Scientist: The target is a CDI immunity protein domain-containing protein from Gammaproteobacteria: MRDEFNELGEPKNPEWVIKHCIYRIRTSRYFLAHVEHLIKEGEASGELDWSIHKWDESVGEDYEVEPYEGFMAYVGPGEHGFGFGDDKEFEAYCSETELNDYLLEAMEWYCKKNPEQVDEVEKLKLMLSPLSH

The starting nanobody, numbered sequentially, is: DVQLVESGGGVVQPGGSLRLSCVASGYSVSYLNMGWYRQAPGKEREKVAHIRTSGSTKYADSAKGRFTISRDESKNTVYLQMNSLRPEDTAAYYCRAADKDRYIGYWGQGTLVTVSS

Here is the predicted structure of the unmutated complex.
């Protein structure tokens, strides 16, 4: 079990919900594709009922949600992983800056595990931060 | 896992008609907000129409009065009837499904529509 989940606290903590979704991306064999899609299209989702969506009007219309700033993260019933014992689901929000920090950390971890992929990861890092240049 | 397969694209003269189909598998279209998007080369992808689980529909201004979205639950299929086609309707057309209760979305691979004389 990863130490990060042991330290996340309760699912009501926005950080927990967001980090859970990042964990799902990290453990996917499609890590680079998820990261690229999240950067380019503002969304990532997968099996076991998790998703992250950047706000835009299509998101609001397609999911019937009120406007929010930045990103919405979702973890569905039974997928939160911490044994809260019921069918609750959780939502949390974060800024683009906060999400980018989590993605940078995940990509650094990925490079250590997959050093042959360093050039592709650096390409993705450059796409993350046009405003931080 | 939901999969969406579009069909019905092709080449048509201005003023012609096409009917696009999107067959879903893995989940019923009756529980999904369904839509059509399009992307012309060098352009951003744009929504064309949607049909919600309630049955309500909405169209982009460029499609109003010419396009009709509909759903056939018995065939698990969503359609886009496109009439009075114009050269500016030329694009790849993509089916979109969204599960509003889980915030999970799906895209088809697209079908090409070309309107030219």

Colleague: Every structure and binding outcome here is a computed prediction, not a measurement.

Scientist: The first variant makes R52Y and I104F in the binder. In CDR2, Arg52 hydrogen-bonds to the target's Glu61 backbone and lies against Glu64; in CDR3, Ile104 only grazes the target around Ser45 and Asp49. Does the pair help or hurt?

Colleague: It is predicted to help, and becomes the running best. Tyr52 rests against target Glu61 and Glu64, and Phe104 against target Ser45, Glu47 and Leu48. The rings probably cover these surfaces more fully, though neither can take sole credit.

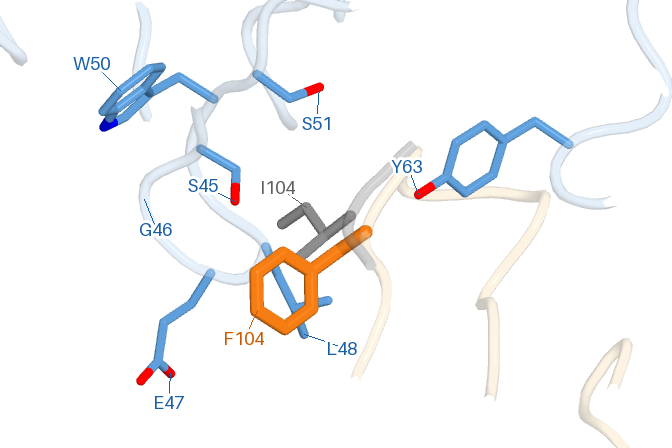
I104F near target Ser45, Glu47 and Leu48, with the old side chain gray, the new one orange and target residues blue. In every panel, a dashed line is a polar contact in that particular model; the text counts only contacts that most of the models share.

Scientist: Next come D101G, Y103F and F104R, all in CDR3. Asp101 skims target Tyr74 and Glu89, and Phe104 covers the Leu48 patch. Tyr103 nestles among target Tyr63, Val65, Met72 and Tyr74, hydrogen-bonding to Glu91. Would these tighten or loosen the grip?

Colleague: Loosen it greatly, in the prediction, with no reliable binding pose. Arginine may be a poor substitute for a ring beside target Leu48, but the three effects cannot be separated.

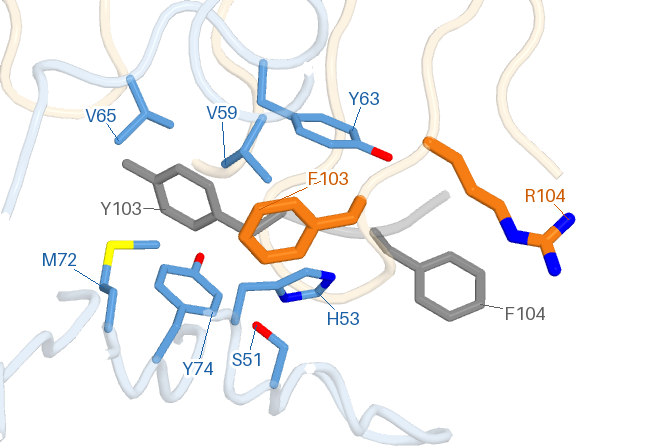
Y103F and F104R, with target Tyr63, Val65, Met72 and Tyr74.

Scientist: F104L replaces that same ring, and Y106R a CDR3 tyrosine that brushes target Leu48. Does this strengthen or weaken the complex?

Colleague: It weakens the modelled complex. Leu104 meets target Asp49 instead, and Arg106 finds no steady partner. Binder Arg102 also trades its contacts with target Leu48 and Tyr74 for a salt bridge to Asp49, suggesting that the ring helps position its neighbors.

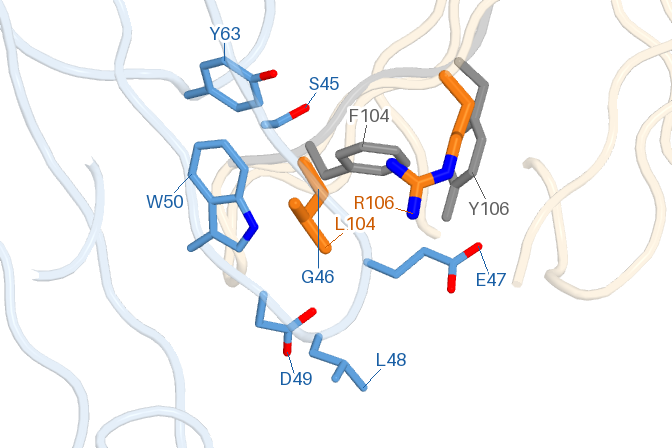
F104L and Y106R, with target Ser45, Leu48 and Asp49.

Scientist: Consider H50T, A98F and Y103L. His50 in CDR2 bonds to the target's Glu61 backbone, Ala98 in CDR3 sits against target Asp62 and Tyr63, and Tyr103 fills the hydrophobic pocket around target Met72. A better or a worse binder?

Colleague: A far worse predicted binder, without a credible pose. Phenylalanine may crowd the alanine's space, or the smaller replacements may leave gaps.

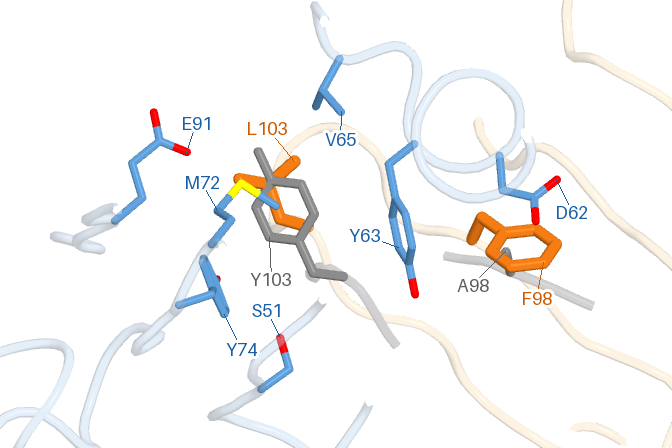
Y103L and A98F, with target Asp62, Tyr63 and Met72.

Scientist: D101I changes the aspartate near target Glu89, while Y103F removes the hydroxyl by target Glu91. True or false: they cost some binding.

Colleague: True, much predicted binding is lost, and no dependable pose emerges. Asp101 hardly meets the target, so contacts explain little; it might support the loop's shape in a way isoleucine cannot.

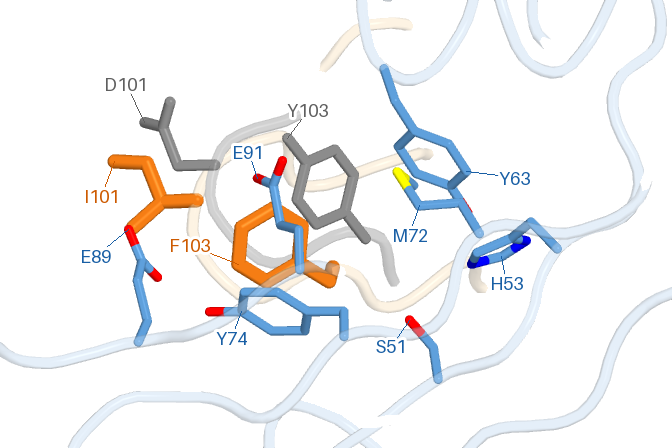
Y103F and D101I overlaid on the earlier pose, with target Tyr74, Glu89 and Glu91.

Scientist: H50Q alters the histidine on target Glu61. R96Q replaces a CDR3 arginine that forms salt bridges with target Glu43 and Asp62 and a hydrogen bond with Tyr63. Do they help or hurt?

Colleague: They hurt badly in the prediction, leaving the binder's placement uncertain. Glutamine can hydrogen-bond but carries no charge, which plausibly matters against such an acidic surface.

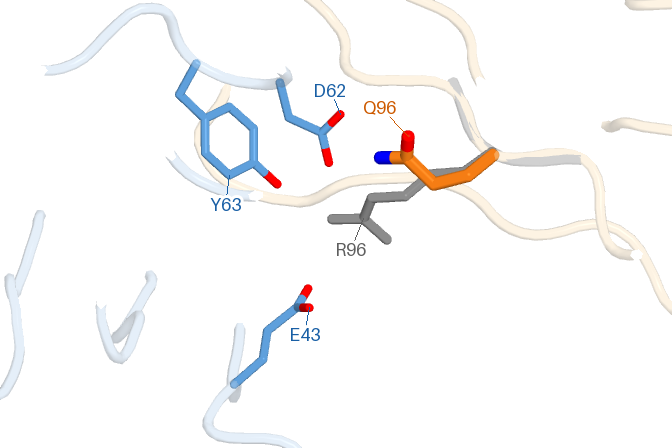
R96Q overlaid on the earlier pose, with target Glu43, Asp62 and Tyr63.

Scientist: Now N33P, D99L and D101G. Asn33 in CDR1 hydrogen-bonds to target Glu64 and the Asp62 backbone. Asp99 grazes target Leu48 and Tyr63, and Asp101 is similarly peripheral. Would the grip tighten or loosen?

Colleague: It is expected to loosen. The pose shifts, with Leu99 and Gly101 making only glancing contact. Pro33 touches target Asp62 and Glu64 but cannot donate hydrogen bonds, a loss that new bonds from binder Thr53 to target Glu64 may not repay.

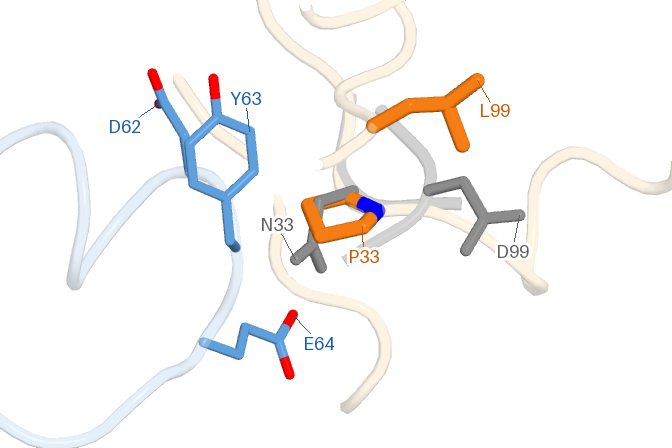
N33P and D99L, the old binder overlaid on the new pose, with target Asp62, Tyr63 and Glu64.

Scientist: Y52R, Y103F and F104V change the rings on target Glu61, Met72 and Leu48, respectively. Do they strengthen or weaken the complex?

Colleague: They weaken it, as modelled. Arg52 regains its original contacts, and Phe103 stays in the pocket without bonding to target Glu91. Val104 moves to target Asp49, as leucine does, so leaving the Leu48 patch is a plausible contributor.

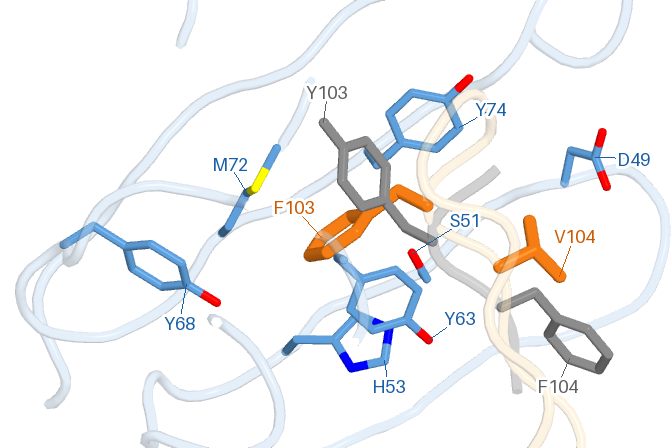
Y103F and F104V, with target Asp49, Tyr63 and Met72.

Scientist: R96N replaces the arginine bridging target Glu43 and Asp62, and D101H the aspartate near target Tyr74. Is this binder better or worse?

Colleague: Far worse by prediction, with no trustworthy pose. That again fits a need for positive charge at binder position 96, although His101 could share the blame.

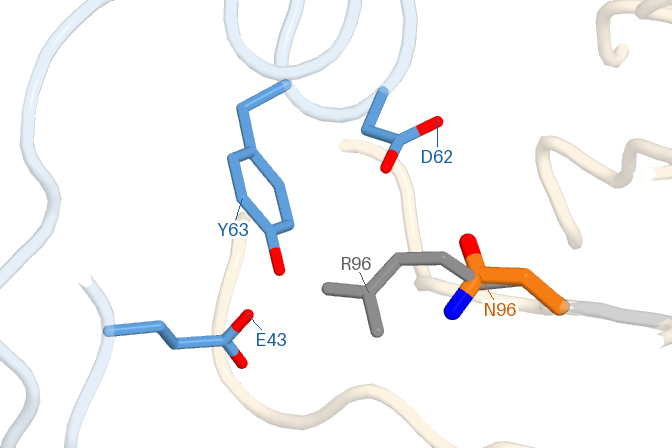
R96N overlaid on the earlier pose, with target Glu43, Asp62 and Tyr63.

Scientist: In CDR3, Lys100 lies along target Tyr63 and Glu64, and the Gly105 backbone bonds to that tyrosine. True or false: K100R with G105S costs binding.

Colleague: False; predicted binding stays about the same, so neither is carried forward. Arg100 adds a salt bridge to target Glu64 and Ser105 a hydrogen bond to target Tyr63, while binder Arg96 loses its bond to that tyrosine. The gains and loss may cancel.

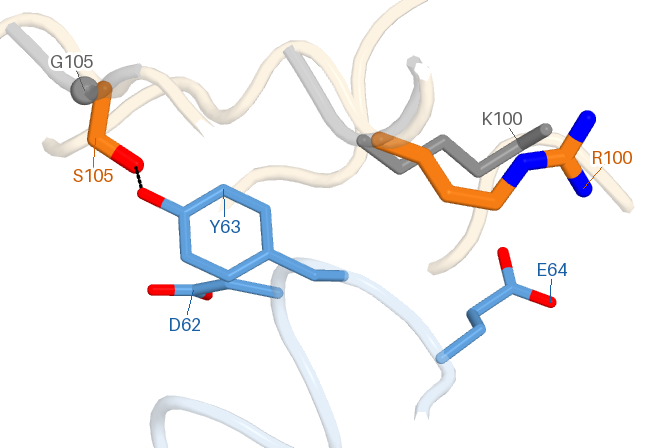
K100R and G105S, with target Asp62, Tyr63 and Glu64.

Scientist: Take N33S, K100M and Y106F. Asn33 bonds to target Asp62 and Glu64, Lys100 leans on target Tyr63 and Glu64, and Tyr106 skims target Leu48. Help or hurt?

Colleague: They hurt predicted binding severely, and no convincing pose remains. Serine may be too short for asparagine's bonds, and methionine removes a positive charge beside the same acidic stretch.

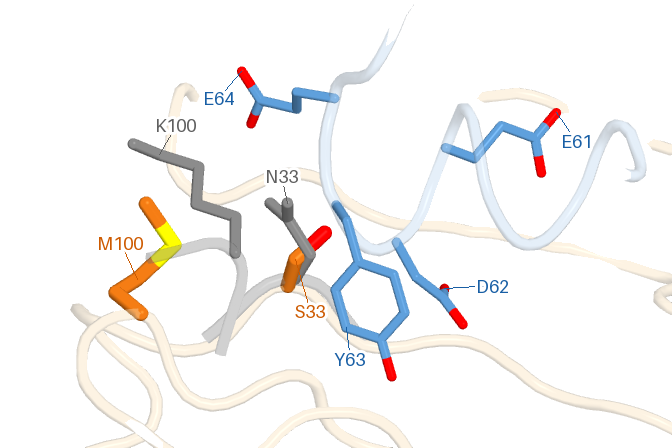
K100M and N33S overlaid on the earlier pose, with target Asp62, Tyr63 and Glu64.

Scientist: Y52F and K100L alter two residues touching target Glu64. With them comes R102E, replacing an arginine that touches target Pro77 and bonds to Tyr74 and the Leu48 backbone. Would they tighten or loosen the grip?

Colleague: Loosen it sharply, the prediction says, with no clear placement. Removing two positive charges and adding a negative one probably makes CDR3 a poor match for this acidic face.

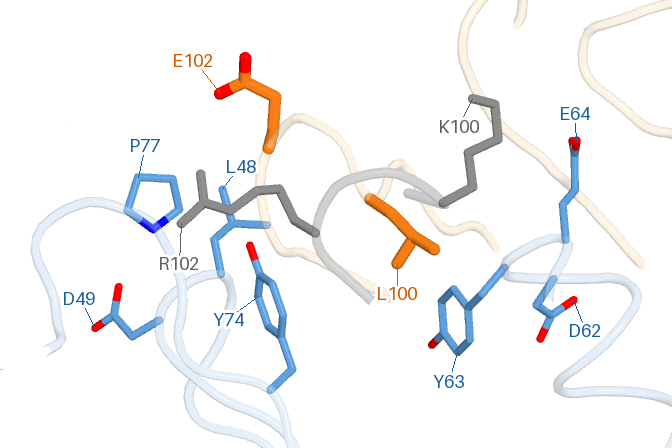
R102E and K100L overlaid on the earlier pose, with target Leu48, Asp49, Glu64 and Tyr74.

Scientist: What about D99L, K100R and Y103F? Asp99 brushes target Leu48 and Tyr63, Lys100 lies along target Tyr63 and Glu64, and Tyr103 bonds to target Glu91. Is the complex strengthened or weakened?

Colleague: Strengthened, in the prediction, making this the running best. Arg100 forms the salt bridge to target Glu64, Phe103 keeps the pocket and its backbone bonds to target Ser51 and His53, and Leu99 stays peripheral. The hydroxyl appears dispensable here. Shedding a negative charge may help, though no replacement is isolated.

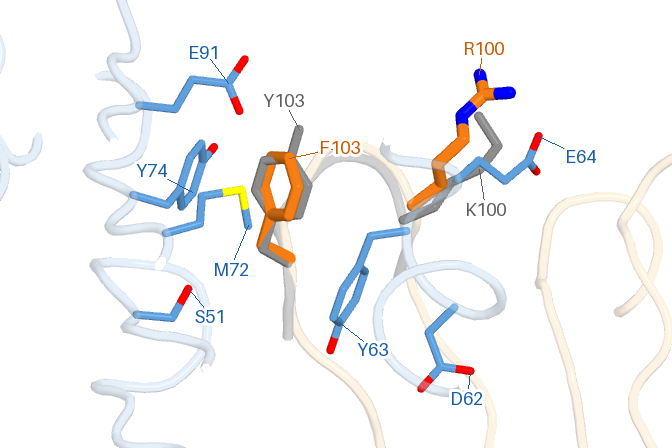
Y103F and K100R, with target Glu64, Met72, Tyr74 and Glu91.

Scientist: From that design, H50K replaces the histidine bonded to the target's Glu61 backbone, and Y52N the ring over target Glu61 and Glu64. A better binder or a worse one?

Colleague: A worse one, as computed. Lys50 forms salt bridges with target Glu61 and Asp62, but binder Lys47 loses its own to Asp62, and Asn52 scarcely reaches target Glu64. The lysines may compete, and the added charge may not make up for the missing ring.

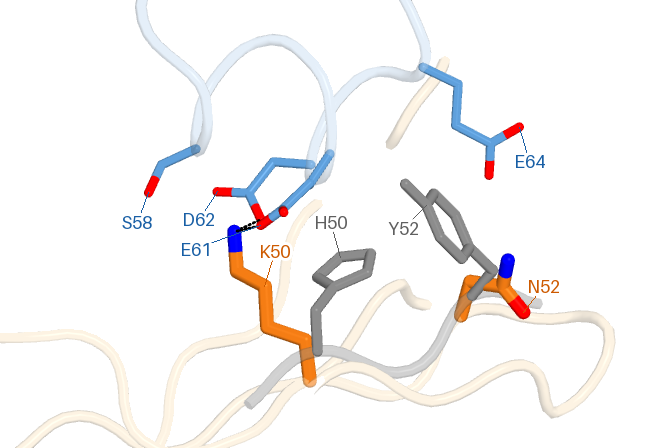
H50K and Y52N, with target Glu61, Asp62 and Glu64.

Scientist: Arg96 now holds target Asp62 and Tyr63, Phe103 fills the pocket, and Phe104 covers target Leu48. True or false: R96K, F103Y and F104L together cost binding.

Colleague: True, predicted binding falls. Lys96 keeps the salt bridge but not the bond to target Tyr63, and Tyr103 sits much as phenylalanine does. Leu104 and Arg102 again turn to target Asp49, a recurring pattern that implicates the lost ring.

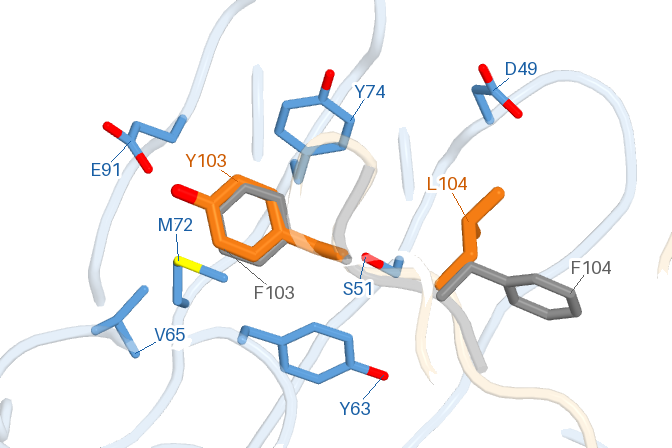
F103Y and F104L, with target Asp49, Tyr63 and Met72.

Scientist: L99V changes the leucine grazing target Leu48, and R100H the arginine paired with target Glu64. Do they help or hurt?

Colleague: They are predicted to hurt greatly, with no reliable pose. Histidine is shorter and mostly uncharged, so it probably cannot keep the salt bridge; valine might also disturb the loop.

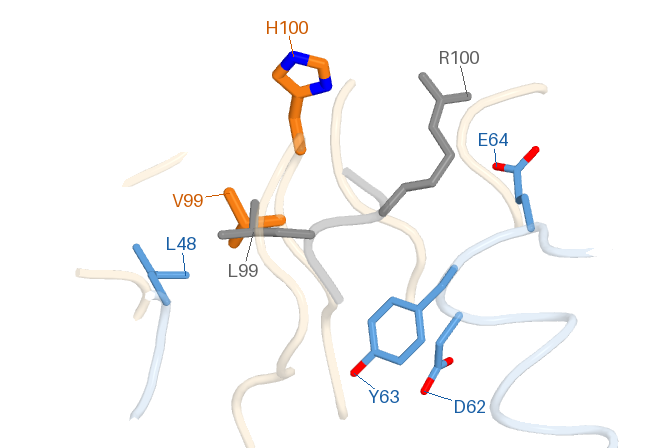
R100H and L99V overlaid on the earlier pose, with target Leu48, Tyr63 and Glu64.

Scientist: Next are L99Y, F103W and Y106L. Leu99 and Tyr106 lightly touch target Leu48, while Phe103 sits against target Met72 and its neighbors. Tighter grip or looser?

Colleague: Looser, by prediction. Tyr99 settles against target Leu48, and Trp103 adds contacts with target His53 and Val59 and a bond to Glu91, while Leu106 has no steady partner. The contacts do not explain the decline.

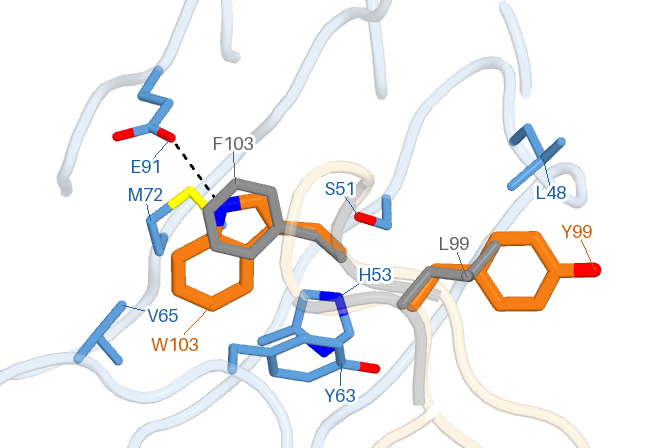
F103W and L99Y, with target Leu48, His53, Met72 and Glu91.

Scientist: H50G removes the side chain on target Glu61, and F104R replaces the ring on target Ser45, Glu47 and Leu48. Does that strengthen or weaken the complex?

Colleague: It greatly weakens the predicted complex, leaving no credible pose. Losing close packing at two separate sites probably outweighs any attraction from the extra charge.

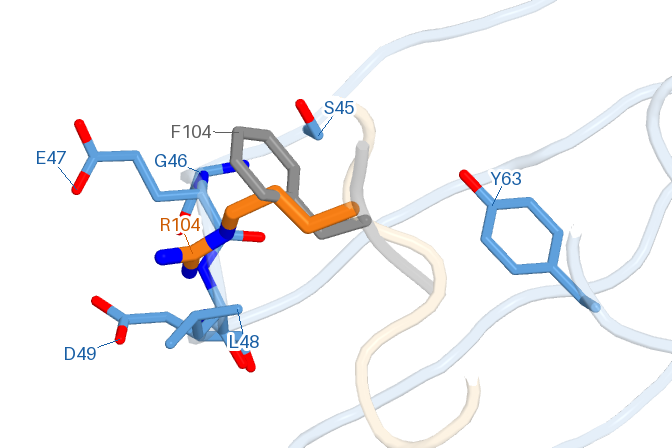
F104R overlaid on the earlier pose, with target Ser45, Glu47 and Leu48.

Scientist: Which design is best overall?

Colleague: The one carrying R52Y, D99L, K100R, Y103F and I104F. It is predicted to bind far better than the start, with moderate confidence in its interface: DVQLVESGGGVVQPGGSLRLSCVASGYSVSYLNMGWYRQAPGKEREKVAHIYTSGSTKYADSAKGRFTISRDESKNTVYLQMNSLRPEDTAAYYCRAALRDRFFGYWGQGTLVTVSS

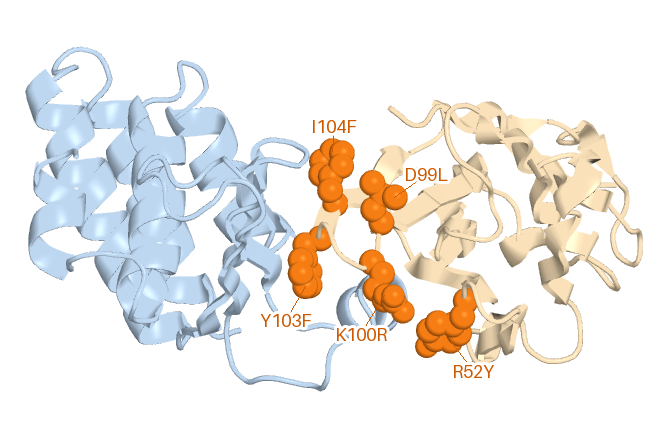
The final complex, target pale blue and binder pale orange, with side chains that differ from the start as orange spheres.

Scientist: What does this target want from a binder?

Colleague: The predictions favor well-placed positive charge along the target's acidic stretch from Glu57 to Glu64. Binder Lys47, Lys58, Arg96 and Arg100 supply the salt bridges, Asn33 and His50 add hydrogen bonds, and Tyr52 and the small Ala98 provide close packing.

They also favor two neighboring rings in CDR3. Phe103 fills the pocket of target Tyr63, Val65, Met72 and Tyr74, where tyrosine also fits. Phe104 covers target Ser45, Glu47 and Leu48, with binder Arg102 hydrogen-bonding alongside.

Because the replacements come in groups, the cautions are inferences. The predictions disfavor variants with neutral residues at binder positions 96 or 100, an acid at 102, an aliphatic residue or arginine at 104, or replacements of Asn33 or His50. Extra contacts or positive charge alone do not ensure better predicted binding; the favored designs keep the salt bridges and aromatic packing together.